Target, a DUF2799 domain-containing protein from Enterobacterales: MKPVLCALVLLLLSGCKLDPYADVPKGKTDWYGEGIDDGRSGISARSEQTLARDLEDPKVDQTAYLKGYAVGLEDICQAHLLYGWGVTGKMFPEGCDSKANAAALREAWNAGAKEGAQSTSFR

Starting design, an 87-residue minibinder: PPSDSFSPEELELLAKTASAIRIAAKIYKNGKPSLARSRLRYFLRENRDKLYAIGDSEESLEEIKSLEAWAMDLPDDFFAFIELLLQ

Predicted starting complex, target first:
Amino acid sequence: MKPVLCALVLLLLSGCKLDPYADVPKGKTDWYGEGIDDGRSGISARSEQTLARDLEDPKVDQTAYLKGYAVGLEDICQAHLLYGWGVTGKMFPEGCDSKANAAALREAWNAGAKEGAQSTSFR
Amino acid sequence: PPSDSFSPEELELLAKTASAIRIAAKIYKNGKPSLARSRLRYFLRENRDKLYAIGDSEESLEEIKSLEAWAMDLPDDFFAFIELLLQ
């Protein structure tokens, strides 16, 4: 078994000078990927203005971003996953309120939150 | 190739990965978490096939996939760990 994590940690500590972005086009942002990540995190979709500021890239492709955001939401707007979010104390992802089954999703999340609250009682 | 050693090409890619993590961690520490996440994500996705090819066993491939998932899905936890590691 290759010790990938151990090797990576040693390389992190070594102060390696290789430039990982030498061949990357300047100023390119993966807007579709940004959308997926935001959707999976459960935050509200960011505005074009916020995206331009946060990514330091004024050329926002909001269509690609929103397409990725919908994909990311599909990954998390599932009852069994949101039960786990409730157990761990993560806020209900408000993007899932737009789903036809939002009530069932909130019910699953609430059940998880009740279980999580019991496990943190210190009794 | 032997399961306990890396080729020079694999080591170079891991060194580039370490550099990408350090750059992103510096950006994160400077108060730009979204930019830090974006830069690291770009690197990981551009190099995904080569990184996965390092995994010559189910365990080593799962290790690489778990690192990717940690950095992408739990960036605050990931960068907190990196900051502790690097001081």

The site runs from the target's Met1 and Lys2 along a hydrophobic helix, Val4 to Leu13, into a loop bearing Leu18, Pro20 and Tyr21. It continues over an acidic patch (Asp30, Glu34, Asp37) to Asp54, Leu55 and Glu56. All structures and binding effects here are computed, not measured, and may be mistaken. Each mutant carries substitutions in the binder and is compared with the template, the best design so far.

Q: What does Phe6Tyr + Leu67Val do?

A: Predicted affinity is essentially unchanged, and the template stays. In the binder's opening loop, Tyr6 keeps most of the old ring's packing and adds hydrogen bonds to the backbone of target Pro3 and Val4. In helix 3, the shorter Val67 only grazes target Leu5 and Leu8, so gain and loss may cancel.

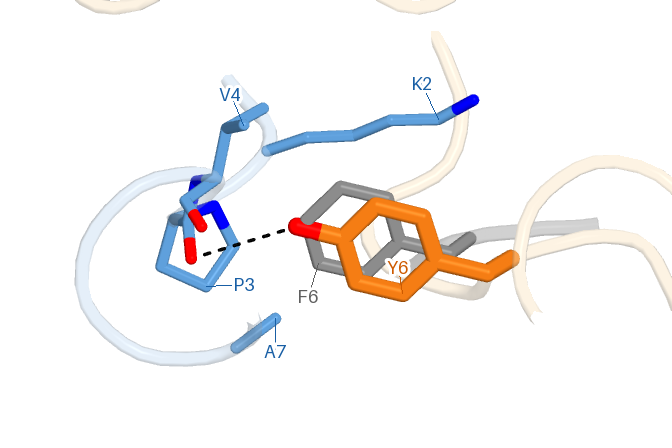
Phe6Tyr beside target Lys2, Pro3, Val4 and Ala7, with the old side chain gray, the new one orange and target residues blue. These views use one predicted model apiece and draw its polar contacts as dashes; some don't hold up in repeat predictions, and the text doesn't count them.

Q: How does Ala20Phe + Ser38His fare?

A: It ranks worse and is dropped. In helix 1, Ala20 sits against target Pro20, which Phe20 hardly reaches. In helix 2, His38 trades a hydrogen bond to target Glu34 for packing on target Val24, Thr29 and Leu55. Binder Lys16 and Ser19 also leave target Pro20, suggesting that the added bulk displaces the loop.

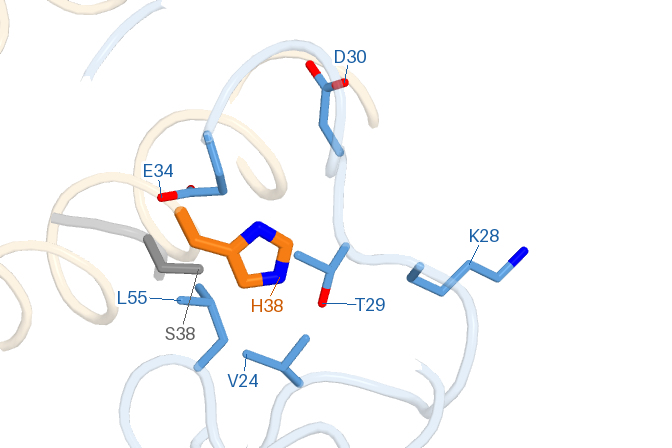
Ser38His with target Val24, Lys28, Thr29, Asp30, Glu34 and Leu55.

Q: What comes of Phe6Leu + Glu59Tyr + Leu67Arg?

A: Computed binding goes down sharply, so the template stands. No reliable complex emerges, leaving only the old contacts as clues: Phe6 covers target Lys2 to Val4 and Ala7, Glu59 in helix 3 meets target Met1, and Leu67 meets target Leu5 and Leu8. A charge against those leucines is a plausible cause, though it is not tested alone.

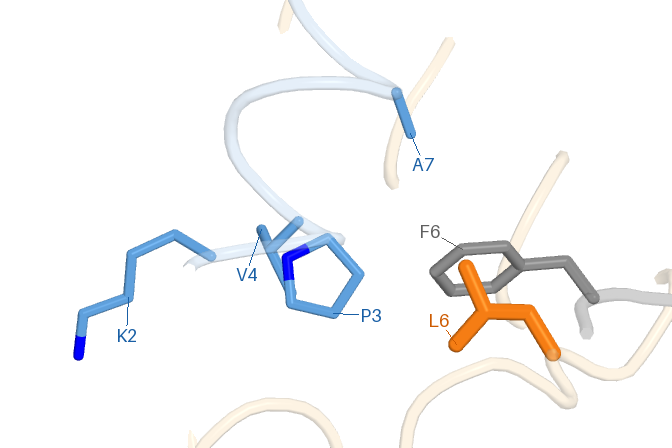
Phe6Leu with target Lys2, Pro3, Val4 and Ala7.

Q: And Ile23Thr + Arg37Lys + Ala69Ser?

A: The mutant ranks about level and is not kept. Thr23 in helix 1 gives up packing on target Pro20 and Tyr21, and Lys37 in helix 2 loses the salt bridge to target Asp37. Position 69 makes no lasting contact either way. A new salt bridge from binder Asp56 to target Lys2 may partly compensate.

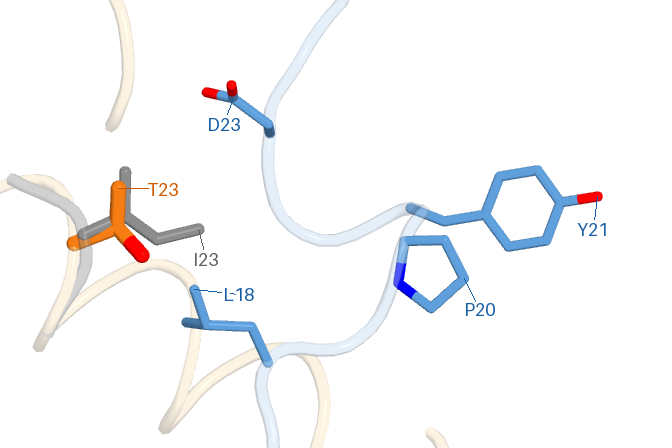
Ile23Thr with target Leu18, Pro20, Tyr21 and Asp23.

Q: What is the effect of Phe6Ile + Phe43Tyr?

A: Computed binding holds steady, as does the template. Ile6 retains only target Pro3 among its partners, while binder Leu14 picks up target Val4. In helix 2, Tyr43 lies against target Pro20 and Tyr21 just as phenylalanine does. Position 6 apparently need not be aromatic.

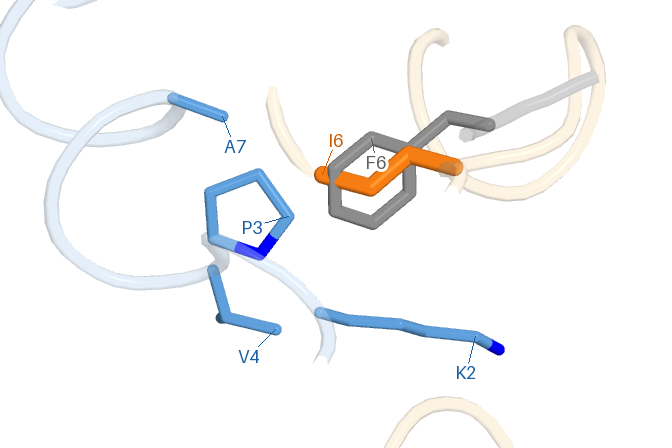
Phe6Ile with target Lys2, Pro3, Val4 and Ala7.

Q: What happens with Phe43Trp + Glu46Lys?

A: Predicted affinity increases, and this mutant becomes the template. Trp43 offers a broader ring to target Pro20 and Tyr21. One helical turn along, Glu46 has no stable partner, whereas Lys46 forms a salt bridge with target Asp30. Binder Tyr42 gains packing on target Tyr21 and Asp30, although binder Arg41 loses its salt bridges. Both substitutions suit their surroundings, and their shares cannot be separated.

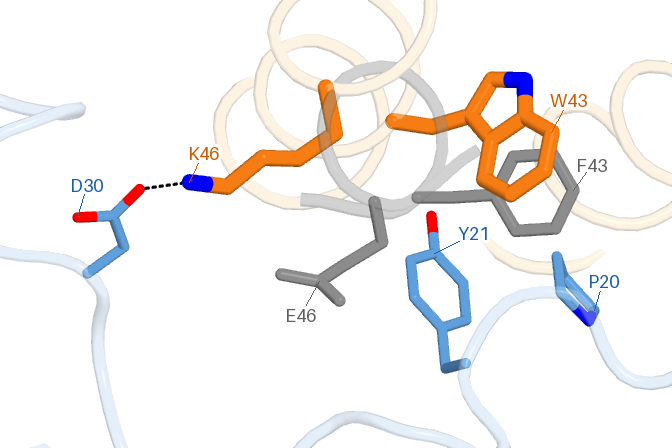
Phe43Trp and Glu46Lys with target Pro20, Tyr21 and Asp30.

Q: Where does Leu35Tyr + Ser60Asn land?

A: Predicted affinity barely moves, and neither substitution is retained. Tyr35 in helix 2 rests on target Leu55 and Glu56, as leucine does. In helix 3, Asn60 turns a glancing contact with target Lys2 into a hydrogen bond to its backbone, with no evident net benefit.

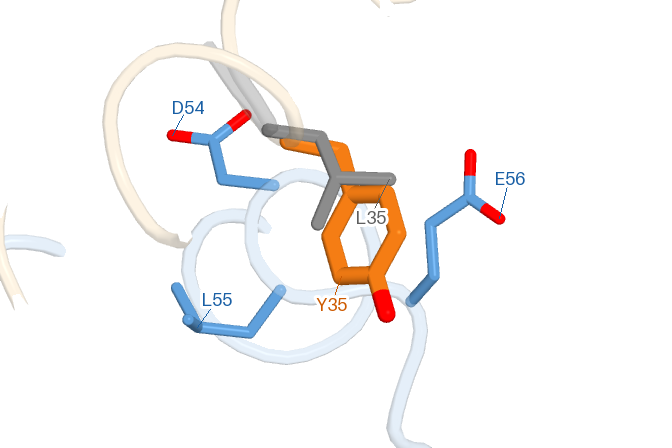
Leu35Tyr with target Asp54, Leu55 and Glu56.

Q: What about Tyr42Lys + Leu86Tyr?

A: The pair is computed to be strongly unfavorable and is discarded. Tyr42 packs against target Tyr21, Val24 and Asp30, while Lys42 merely brushes the area, and the salt bridge from binder Lys46 disappears. In helix 4, Tyr86 keeps target Leu12 and adds a hydrogen bond to its backbone. The lost ring at 42 therefore seems the likelier cause, even with acidic residues nearby to welcome a lysine.

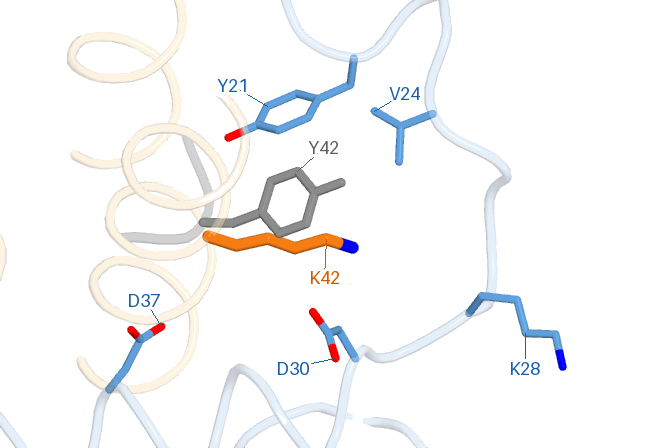
Tyr42Lys with target Tyr21, Val24, Lys28, Asp30 and Asp37.

Q: How does Glu12Gln + Asp56Phe + Leu85Val compare?

A: It ranks far worse, leaving the template in place. Position 12 in helix 1 skims target Leu18 either way. Phe56, in a loop, leaves target Lys2 for Val4, and Val85 in helix 4 loses target Val9 and Leu13. The binder shifts, breaking its Glu10 salt bridge to target Lys2. Removing an acid near that lysine and shortening a hydrophobic contact could both contribute.

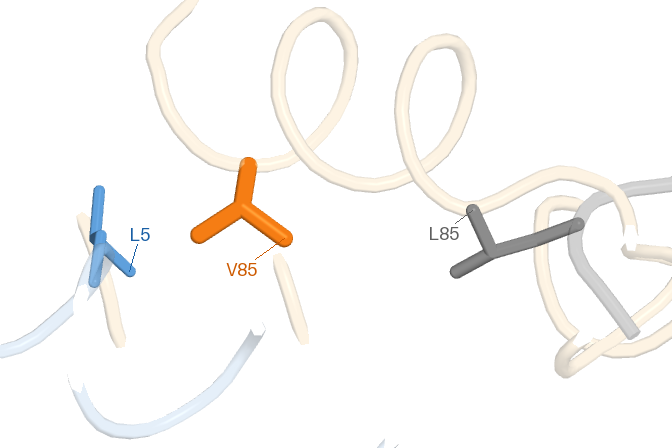
Leu85Val near target Leu5, with the old binder laid onto the new pose.

Q: What follows from Ala18Lys + Arg22Pro + Tyr42Leu?

A: Predicted affinity decreases steeply, and the mutant is set aside without a dependable pose. Lys18 would put a charge where alanine meets target Leu11 and Leu12. Pro22 cannot make arginine's hydrogen bonds to their backbone and may distort helix 1. Leu42 removes the ring beside target Tyr21. Any of these could be responsible.

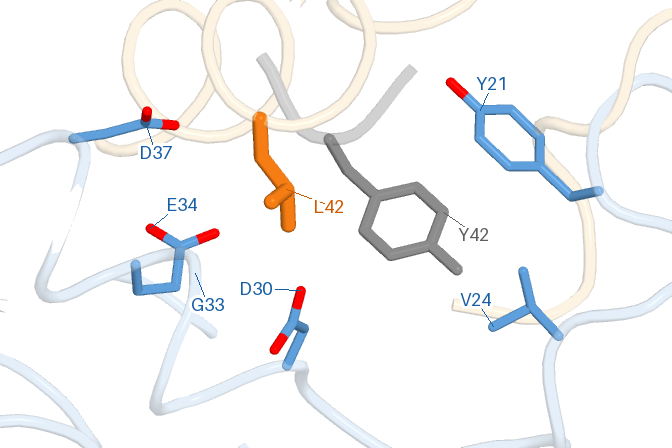
Tyr42Leu, laid onto the template's pose, with target Tyr21, Val24, Asp30, Gly33, Glu34 and Asp37.

Q: What does Ile21Val + Ile23Pro bring?

A: Computed binding goes down a long way, and the template remains. Val21 still meets target Leu12, but Pro23 loses target Pro20 and scarcely reaches Tyr21. Binder Lys16, Ser19 and Ala20 also lose contacts with that loop. Since threonine at 23 sheds similar packing in a neutral mutant, proline's disruption of helix 1 is the more plausible explanation.

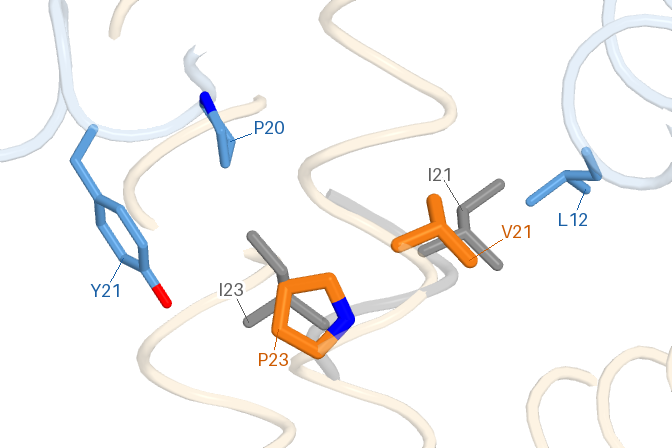
Ile23Pro and Ile21Val with target Leu12, Pro20 and Tyr21.

Q: How does Ala18Val + Ser34Arg turn out?

A: It is computed to be unfavorable and is not adopted. Val18 adds target Leu8 to its contacts, but binder Thr17 loses that same leucine and binder Ile21 loses target Leu12. Arg34 in helix 2 packs on target Asp54 as serine does, without a salt bridge. Valine may be wedging the helices apart.

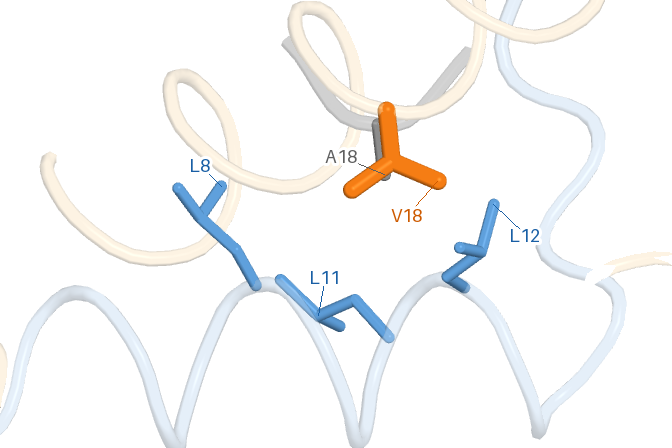
Ala18Val with target Leu8, Leu11 and Leu12.

Q: And Asp4Ser + Ser19Glu + Arg22Lys?

A: The ranking is about the same, so the template carries on. In the opening loop, Ser4 loses a hydrogen bond to the backbone of target Met1. Glu19 replaces a hydrogen bond to target Leu18 with packing. Lys22 donates to the backbone of target Leu12 and Ser14, apparently preserving arginine's role at the end of the target helix.

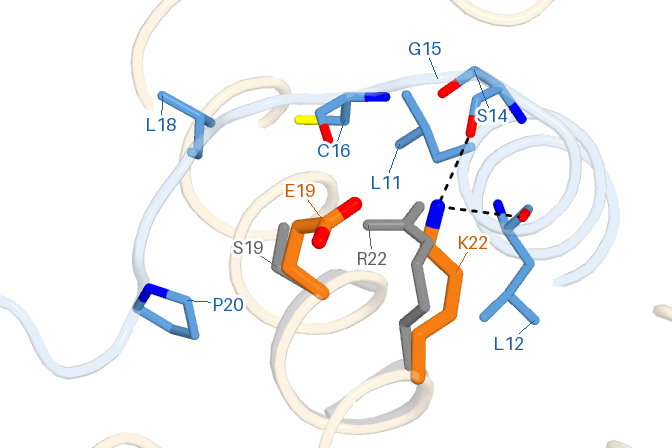
Arg22Lys and Ser19Glu with target Leu11, Leu12, Ser14, Gly15, Cys16, Leu18 and Pro20.

Q: What results from Ile23Gln + Glu63Leu?

A: Predicted affinity decreases, and both are rejected. Gln23 keeps the packing on target Pro20 and Tyr21. Glu63 in helix 3 touches target Val4 and Leu5 and hydrogen-bonds to the Leu5 backbone, whereas Leu63 only packs on target Leu8. Backbone NH groups at the start of a helix need acceptors, which may explain why leucine suits this hydrophobic-looking spot poorly.

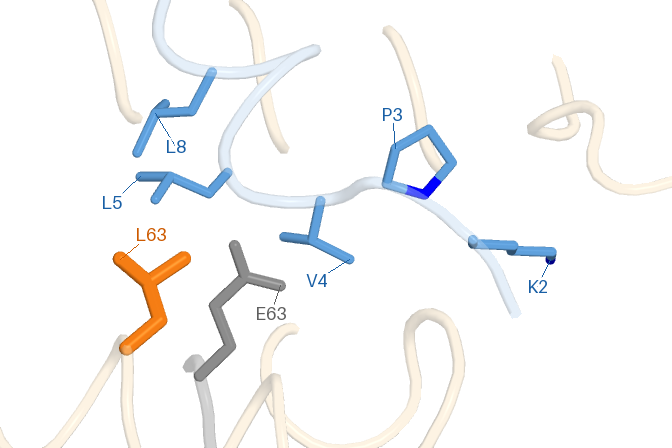
Glu63Leu with target Lys2, Pro3, Val4, Leu5 and Leu8.

Q: What is the outcome of Leu14Phe + Leu40Lys?

A: This mutant ranks much worse, gives no trustworthy pose and is dropped. Leu14 in helix 1 only skims the target's hydrophobic helix, and Leu40 in helix 2 only skims target Tyr21. Such light contacts do not explain the result, though damage to the binder's own core might.

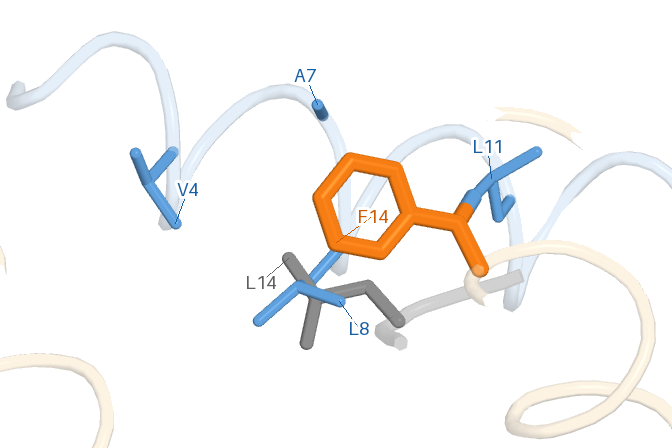
Leu14Phe with target Val4, Ala7, Leu8 and Leu11.

Q: How does Ser5Ala + Glu63Asp + Ile64Ala do?

A: Computed binding goes down, so the template is unchanged. Ala5 loses a faint contact with target Lys2. Asp63 still touches target Leu5 but makes no hydrogen bond to it, perhaps being too short, and Ala64 no longer reaches target Val4. Again the grip on the start of the target helix seems to loosen.

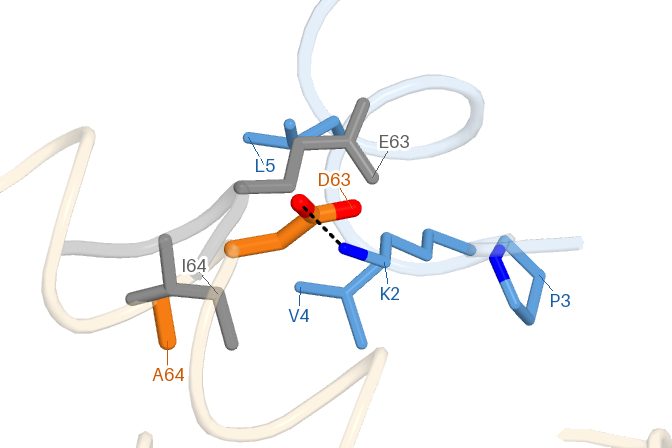
Glu63Asp and Ile64Ala with target Lys2, Pro3, Val4 and Leu5.

Q: What does Ser5Tyr + Arg41Asn + Ser60Asp do?

A: It is computed to be favorable and becomes the template. Tyr5 now packs on target Pro3, while Asn41, like the arginine it replaces, only grazes target Asp37. Asp60 packs on target Met1 and Lys2 and hydrogen-bonds to the Lys2 backbone. Asn60 makes that bond too in a neutral mutant, so the gain may instead reflect the negative charge, the added packing or the change at 41.

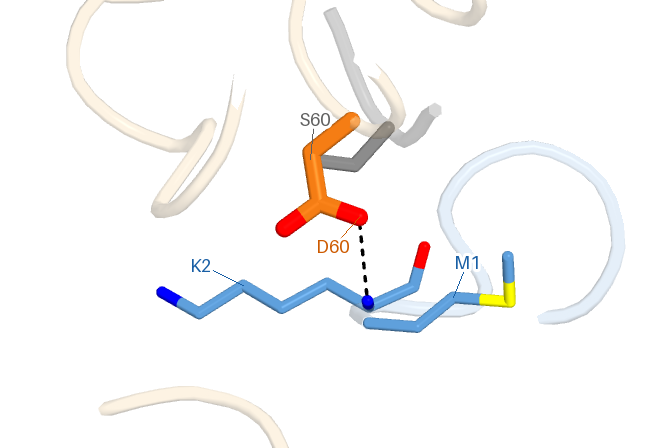
Ser60Asp with target Met1 and Lys2.

The best design overall carries Ser5Tyr + Arg41Asn + Phe43Trp + Glu46Lys + Ser60Asp. It ranks far better than the start, and its interface is predicted with confidence.

Final sequence: PPSDYFSPEELELLAKTASAIRIAAKIYKNGKPSLARSRLNYWLRKNRDKLYAIGDSEEDLEEIKSLEAWAMDLPDDFFAFIELLLQ

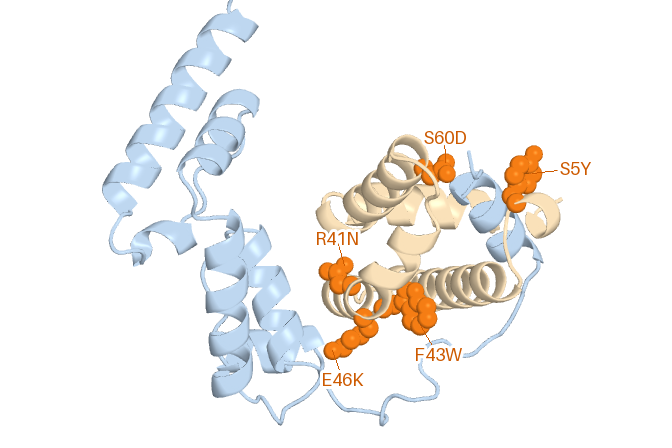
The final complex, target pale blue and binder pale orange, with side chains that differ from the start as orange spheres.

Q: What does this target want from a binder?

A: With the caveat that no substitution is tested alone, the predictions favor three regions. At the target's N-terminus, they favor acidic binder residues around Lys2 (Glu10, Asp56, Asp60), sizable packing side chains at binder positions 5, 6 and 64, and binder Glu63 reaching the helix backbone. Along the target's leucine-rich helix, they favor a small binder residue at 18, hydrophobic ones at 21, 67 and 85, and arginine or lysine at 22. Around target Pro20, Tyr21 and Asp30, they favor binder Ala20, aromatic Tyr42 and Trp43, and Lys46 to pair with the aspartate.

They weigh against proline within helix 1, charges facing the target's leucines, extra bulk at binder positions 18 and 20, and replacing binder Tyr42 or Glu63. Binder Leu14 and Leu40 also look best left alone, little as they touch the target.